Q: The target is a universal stress protein with this sequence: MFKKILIPIDLTEVAISKPALDASMELALQSKGVLRLVTVETLLPASFMEYVPPEFDKSQEERASQALEQISAGLALPKDNISHAVRFGGIYVEILAEADEWGADLIVIGSHRPSMATYLIGSNAKTIVRHAKCSVLVIRA

The starting design is a 63-residue minibinder: MYIELYRKGNKYVGVVYKDNNPDEEDASAERYIFKQEILTDDEDKAWKSFLRSFTKVLKKLLA

Folding the sequences together gives this model.
Amino acid sequence: MFKKILIPIDLTEVAISKPALDASMELALQSKGVLRLVTVETLLPASFMEYVPPEFDKSQEERASQALEQISAGLALPKDNISHAVRFGGIYVEILAEADEWGADLIVIGSHRPSMATYLIGSNAKTIVRHAKCSVLVIRA
Amino acid sequence: MYIELYRKGNKYVGVVYKDNNPDEEDASAERYIFKQEILTDDEDKAWKSFLRSFTKVLKKLLA
């Protein structure tokens, strides 16, 4: 049974993550496992960094971390069984890296956007399924 | 292991696949280990009820 469950969260569309969060929580409750929320933020181009205050990246990470903590507080798991990470880079690359580094045995991916016909099980989710070293759960509810 | 949970019409469907090939998402009997379908008569309660039911089966499958 899955003990270390990684769930990527799209902070720009948190509502999309709700079915995946529900599934991750139910699995973690059943296994008495732990859950880690991860979000992947966009890197700024190097040329852009010269115009950005040094604290911008720190503020972006802190805002993302606070948002993940707020989502975590709404889950029915003990807080000691929930963690989070903020990563920067390409979406599937960083999700796969976090899974390997943290030692996830399951990645839970949500992709439900029926009102947007083009929000498929996207190339990121298919790439993760193909390349993950752990199990993958895809939710299209 | 590759697992999908999705809605099809008035049902929630859970599928456990034999392989990690997402390009053949439509499950045939030859591609999946297990498939469960549950009618959705109350959308909010149905999703949580489906999750509870599917995870119990998944736990037995992995035991």

Where do they meet?

A: The binder's first strand pairs with target Val136, Val138 and Arg140 through backbone hydrogen bonds. Its helix lies against the target helix bearing Asp22, Ala23 and Glu26, and a loop reaches target Lys126 and Arg130. All structures and changes in binding here are computed, not measured.

Q: The best design so far serves as the template, beginning with this one. What does Glu25→Leu + Thr55→Lys + Leu58→Ala do?

A: Loop residue Glu25 has no steady contact. On the helix, Thr55 rests against target Glu26 and Leu27, and Leu58 grazes target Phe2 and Leu27. Computed binding drops sharply, leaving no reliable pose. Adding charge and removing hydrophobic bulk near target Leu27 may both hurt.

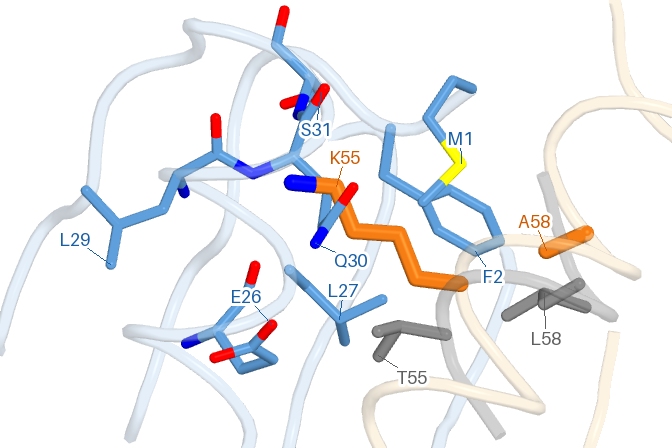
Thr55→Lys and Leu58→Ala overlaid on the template's pose near target Phe2, Glu26 and Leu27, with old side chains gray, new ones orange and target residues blue. Here and below, any dashes link polar atoms that lie close in one sampled model; only those that persist from model to model count as bonds in the text.

Q: And Pro22→Val + Glu25→Asp + Arg52→Lys?

A: Pro22, in the loop with Glu25, touches target Lys126 and Val129, while helical Arg52 meets target Glu26. The trial ranks about level, so the template stays. Valine keeps proline's contacts, lysine only brushes target Glu26, and binder Asn20 gains a hydrogen bond to the backbone of target Cys134. Preserving each residue's general chemistry probably limits the effect.

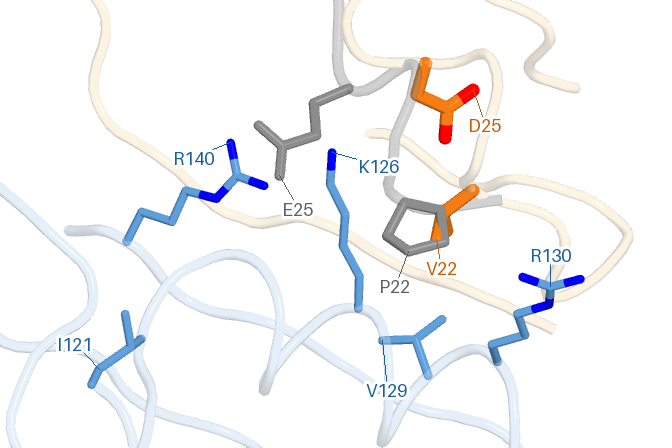
Pro22→Val and Glu25→Asp, with target Lys126, Val129 and Arg130.

Q: What about Glu25→Asp + Lys59→Asp?

A: Only Lys59, on the helix, has a steady partner, target Met1. The pair is predicted to be tolerated, without gain. Asp59 hydrogen-bonds to that methionine's backbone. Binder Asn20 and Trp47 gain contacts while Ile3 and Leu5 lose some, which may even out.

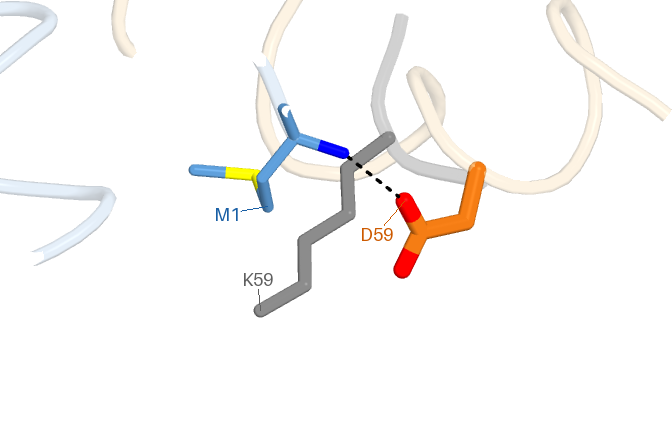
Lys59→Asp beside target Met1, with the old binder overlaid on the new pose.

Q: How does Tyr2→Phe + Glu25→Asp fare?

A: Tyr2, on the first strand, lies against target Val129 and Val138. Computed binding hardly moves. Phenylalanine keeps both contacts and Asp25 makes none, suggesting that the tyrosine hydroxyl is dispensable.

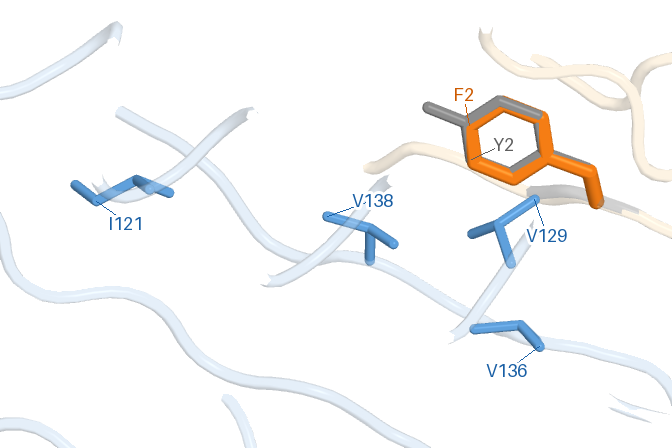
Tyr2→Phe among target Val129, Val136 and Val138.

Q: What happens with Asp23→Leu + Leu51→Arg + Lys59→Asn?

A: Loop residue Asp23 forms salt bridges with target Lys126 and Arg130. Helical Leu51 sits against target Asp22, Ala23 and Glu26, and Lys59 against target Met1. The combination is predicted to be very damaging, and no dependable pose emerges. Lost salt bridges or an arginine crowded between the helices could be responsible.

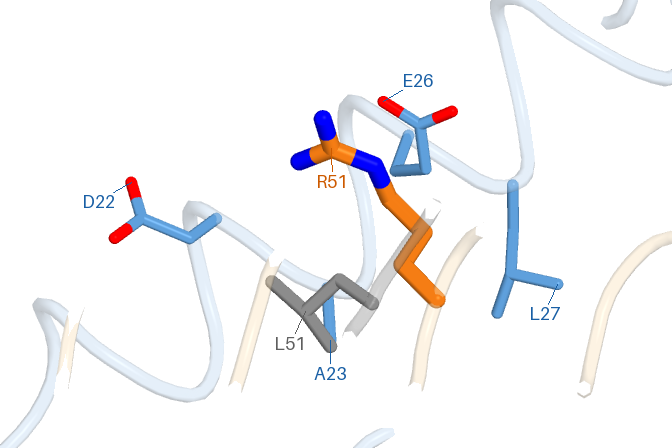
Leu51→Arg overlaid on the template's pose, with target Asp22, Ala23 and Glu26.

Q: And Tyr6→Phe + Pro22→Glu + Leu39→Glu?

A: Strand residue Tyr6 leans on target Arg140, Pro22 touches target Lys126 and Val129, and loop residue Leu39 has no steady partner. Computed binding goes up greatly, and this becomes the template. Phe6 still meets target Arg140, while neither glutamate holds a contact. Elsewhere, binder Asn20 bonds to the backbone of target Cys134, Asp44 forms a salt bridge with target Lys18, and Thr55 reaches target Gln30. The binder may seat better overall, but no single edit can take the credit.

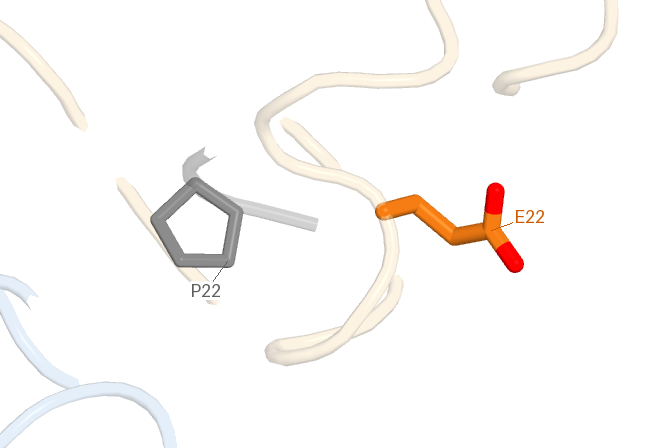
Pro22→Glu, with the old binder overlaid on the new pose.

Q: What does Ala46→Glu do alone?

A: Ala46 is on the helix, without steady target contact. The edit is predicted to improve binding and joins the template. Glu46 has no partner either, though binder Trp47 picks up target Ala141. The benefit is presumably indirect.

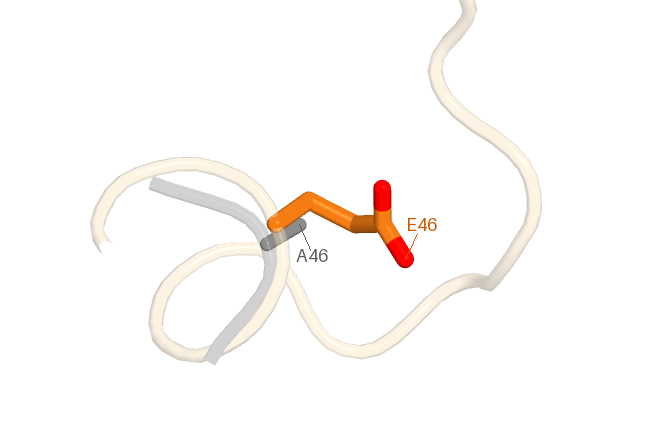
Ala46→Glu, with no target residue close enough to draw.

Q: How about Leu5→Phe + Glu22→Ser + Leu58→Tyr?

A: Leu5 pairs with the target strand and nestles against its Leu137 and Ile139. Glu22 has no partner, and Leu58 now touches target Met1. This trial ranks far worse and yields no trustworthy pose. The aromatic rings may be too bulky for one or both leucine sites.

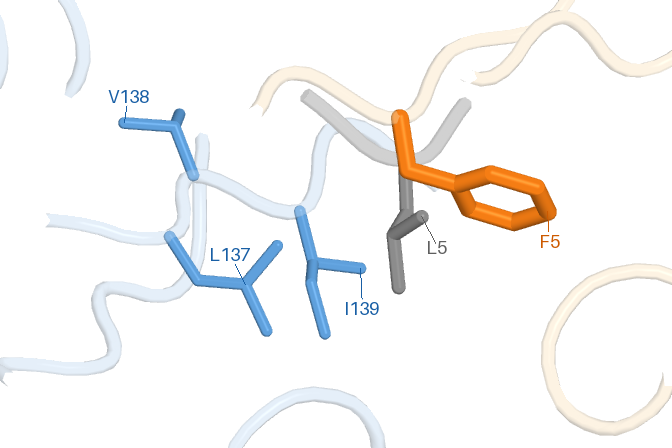
Leu5→Phe beside target Leu137, Val138 and Ile139.

Q: What comes of Met1→His + Arg7→Tyr?

A: The backbone of binder Met1 bonds to target Ser135 and Val136, while strand residue Arg7 skims target Arg140 and Ala141. The pair is predicted to diminish binding greatly. His1 keeps the backbone bonds, and Tyr7 grazes target Arg140. The binder helix loses its salt bridge to target Lys18 and its hydrogen bond to target Pro19, but gains hydrogen bonds to target Asp22 and Gln30. These mixed shifts don't clearly explain the drop.

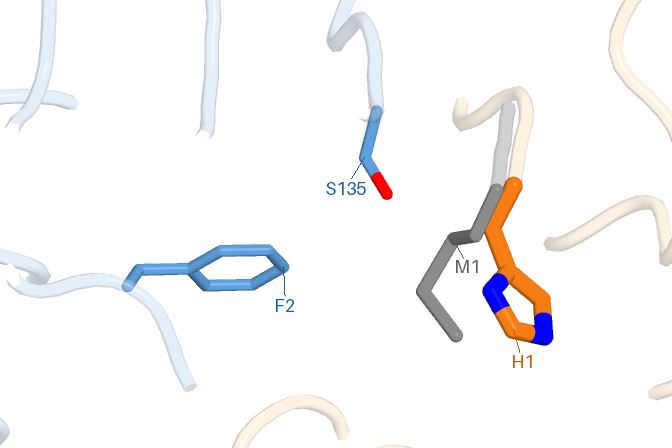
Met1→His near target Phe2 and Ser135.

Q: And Phe6→Tyr by itself?

A: Phe6 rests on target Arg140. Restoring tyrosine sends computed binding far down. Tyr6 touches the same arginine, so the contacts don't reveal why this template prefers phenylalanine.

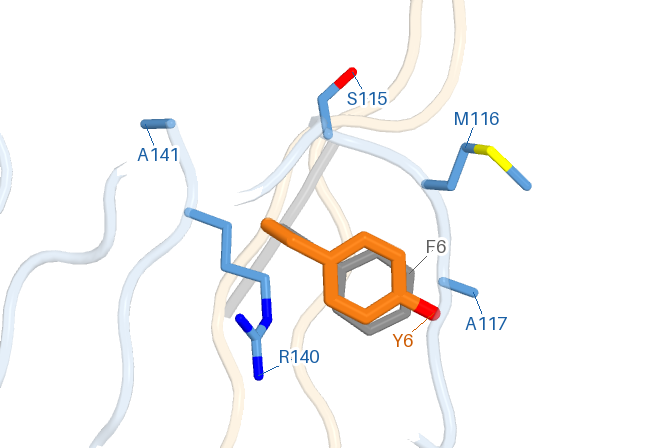
Phe6→Tyr with target Met116, Arg140 and Ala141.

Q: What about Tyr2→Ile + Ile3→Val + Trp47→Leu?

A: Tyr2 covers target Val129 and Val138, and Ile3, within the paired strand, meets target Phe2 and Leu137. Helical Trp47 spans target Pro19, Asp22, Ile139 and Ala141, also bonding to the proline's backbone. The edits are predicted to impair binding severely, and the binder cannot be placed with confidence. All three side chains shrink, probably leaving hydrophobic surface poorly covered.

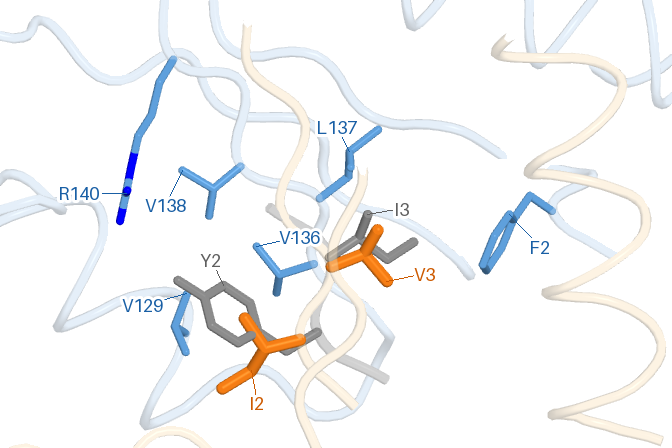
Tyr2→Ile and Ile3→Val, with target Phe2, Val129, Leu137 and Val138.

Q: How does Glu39→Leu + Val57→Phe fare?

A: Neither Glu39 in its loop nor Val57 on the helix steadily touches the target. The pair ranks better and becomes the template, restoring the original Leu39. The new side chains make no steady contact either. Binder Glu24 gains a salt bridge to target Lys126, and Trp47 loses target Ala141. Altered packing within the binder is one possible cause.

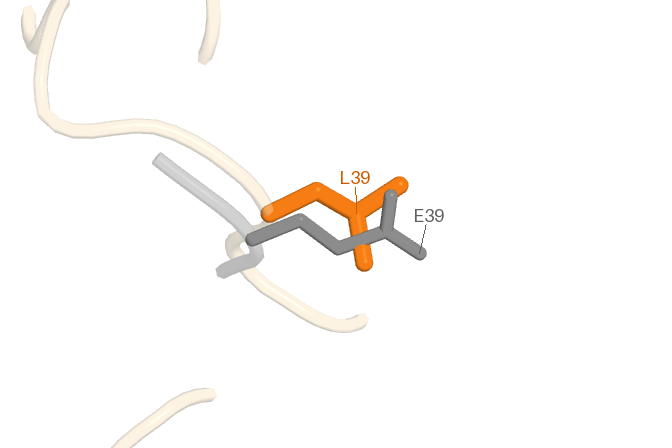
Glu39→Leu, with no target residue within drawing range.

Q: What does Tyr2→Phe + Glu22→Pro + Lys60→Glu do?

A: Tyr2 still meets target Val129 and Val138, whereas Glu22 and helical Lys60 lack partners. Computed binding is essentially unchanged, and the template stays. Binder Phe2 adds target Val136, Pro22 brushes target Val129, and Asn20 loses a hydrogen bond to the latter's backbone. Small gains and losses may cancel.

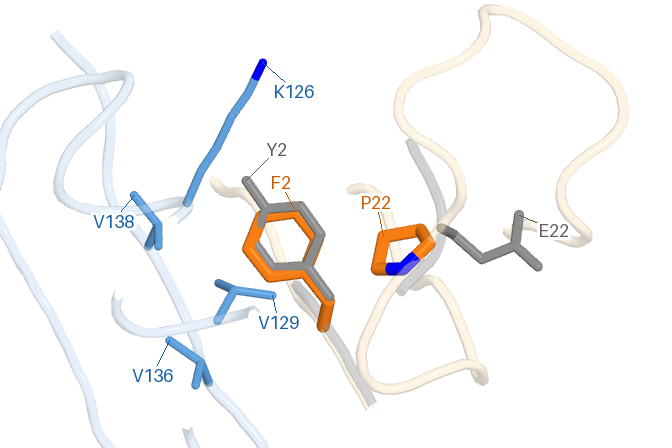
Tyr2→Phe and Glu22→Pro near target Lys126, Val129, Val136 and Val138.

Q: And Glu4→Leu + Leu5→Ile + Lys48→Arg?

A: On the strand, Glu4 forms a salt bridge with target Arg140, and Leu5 contacts target Leu137 and Ile139. Helical Lys48 sits near the like-charged target Lys18. The set is predicted to be tolerated, with no advantage. Leu4 lies against target Val138 and Arg140, Ile5 and Arg48 behave like their predecessors, and binder Glu24 pairs with target Arg140. The new contacts may offset the lost salt bridge.

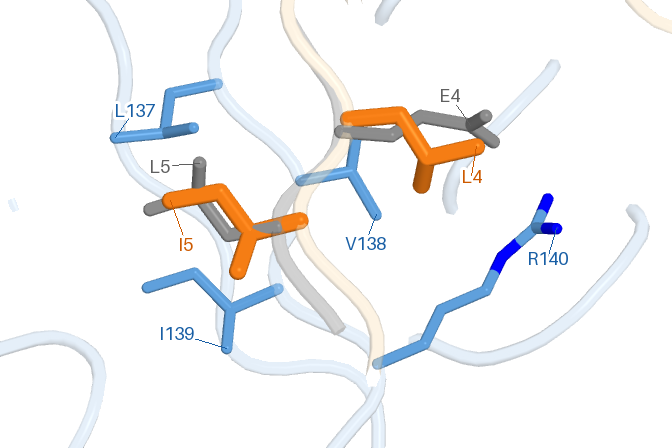
Glu4→Leu and Leu5→Ile along target Leu137 to Arg140.

Q: What happens with Tyr2→Phe + Phe6→Tyr + Thr55→Ile?

A: The two rings cover target Val129, Val138 and Arg140, and Thr55 touches target Leu27 and Gln30. The trial ranks about the same. The ring contacts persist, and Ile55 adds target Glu26. Binder Arg52 forms a salt bridge with that glutamate and Lys59 bonds to target Gln30, while Glu24 and Leu62 lose contacts. Tyr6 may be compensated here, or may matter less in this template.

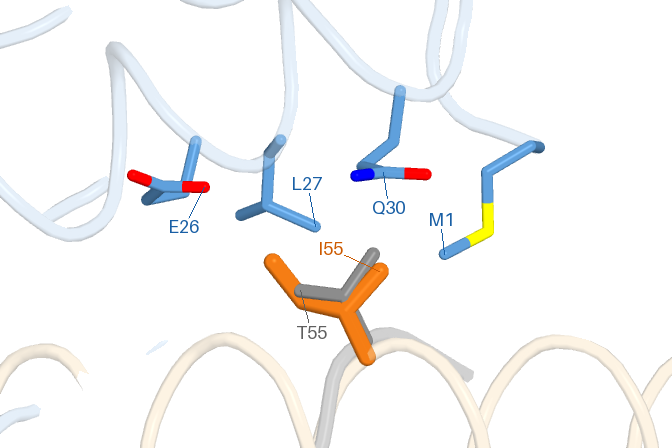
Thr55→Ile with target Glu26, Leu27 and Gln30.

Q: How about Phe6→Tyr + Glu22→Pro?

A: Phe6 lies on target Arg140, and Glu22 has no steady contact. Computed binding holds level, so the template is kept. Tyr6 retains the arginine and Pro22 finds no partner, while binder Asn20 and Glu24 lose their polar links to the target. The contacts leave unexplained why tyrosine is tolerated now when it was so costly alone.

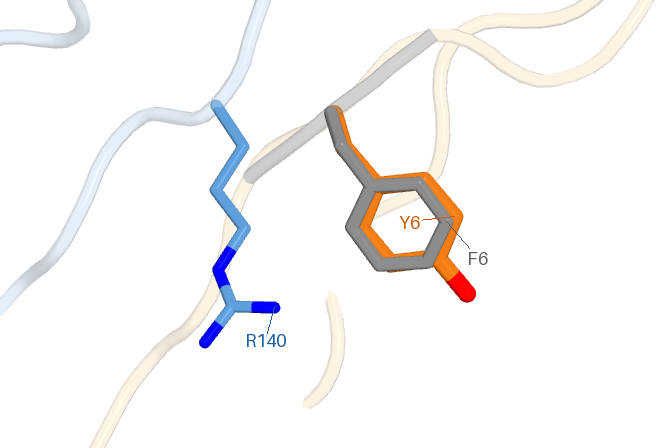
Phe6→Tyr beside target Arg140.

Q: What comes of Tyr2→Glu + Leu5→His + Arg52→Gln?

A: Tyr2 and Leu5 cover target Val129, Leu137, Val138 and Ile139 between them, and Arg52 touches target Glu26. The trial is predicted to be highly damaging. The binder adopts a different pose in which none of the new residues holds a contact. Polar side chains probably suit this hydrophobic patch poorly.

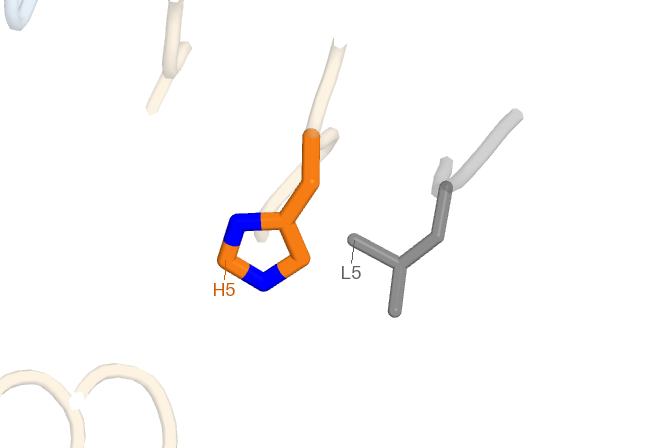
Leu5→His, with the old binder overlaid on the new pose.

Q: And Tyr2→Phe + Asp44→Ala?

A: Tyr2 rests on target Val129 and Val138. Helical Asp44 pairs with target Lys18, though it also lies near the like-charged target Asp22. Computed binding falls steeply, with no convincing pose. Because Tyr2→Phe is tolerated in other trials, suspicion falls on losing Asp44 and its salt bridge, although that edit is not isolated.

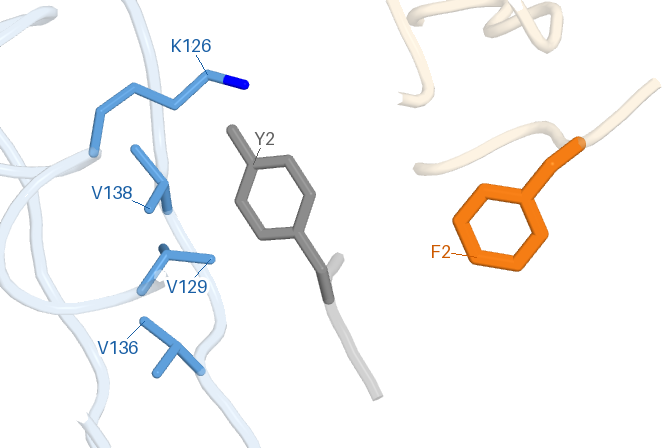
Tyr2→Phe overlaid on the template's pose, with target Val129, Val136 and Val138.

Q: Which design is best overall?

A: The one carrying Tyr6→Phe + Pro22→Glu + Ala46→Glu + Val57→Phe. It ranks far better than the start and has a confidently predicted interface. Its sequence is: MYIELFRKGNKYVGVVYKDNNEDEEDASAERYIFKQEILTDDEDKEWKSFLRSFTKFLKKLLA

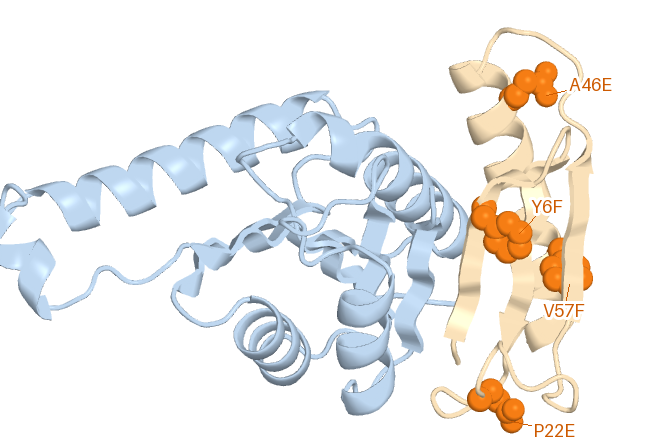
The whole complex, with the target pale blue, the binder pale orange and side chains that differ from the start as orange spheres.

Q: What does this target want from a binder?

A: The predictions favor a strand that pairs with target Val136 to Arg140 and covers the hydrophobic side chains there. On the binder, that means tyrosine or phenylalanine at position 2, isoleucine at 3, and leucine or isoleucine at 5. Position 4 accepts glutamate or leucine. Phenylalanine is the safer ring at 6, since tyrosine's cost depends on context.

On the binder helix, they favor keeping the large ring of Trp47, aliphatic Leu51 and Leu58, threonine or isoleucine at 55, and acidic Asp44 facing target Lys18. Binder Asn20 and Glu24 add polar loop contacts that appear dispensable. Positions without direct contact also deserve attention, as Glu46 shows.

The changes to avoid are polar residues at binder positions 2 and 5, rings at 5 and 58, positive charges at 51 and 55, smaller hydrophobic anchors, removal of Asp44, and Met1→His + Arg7→Tyr. Each of these warnings comes from combined edits, so the blame on any single position remains an inference.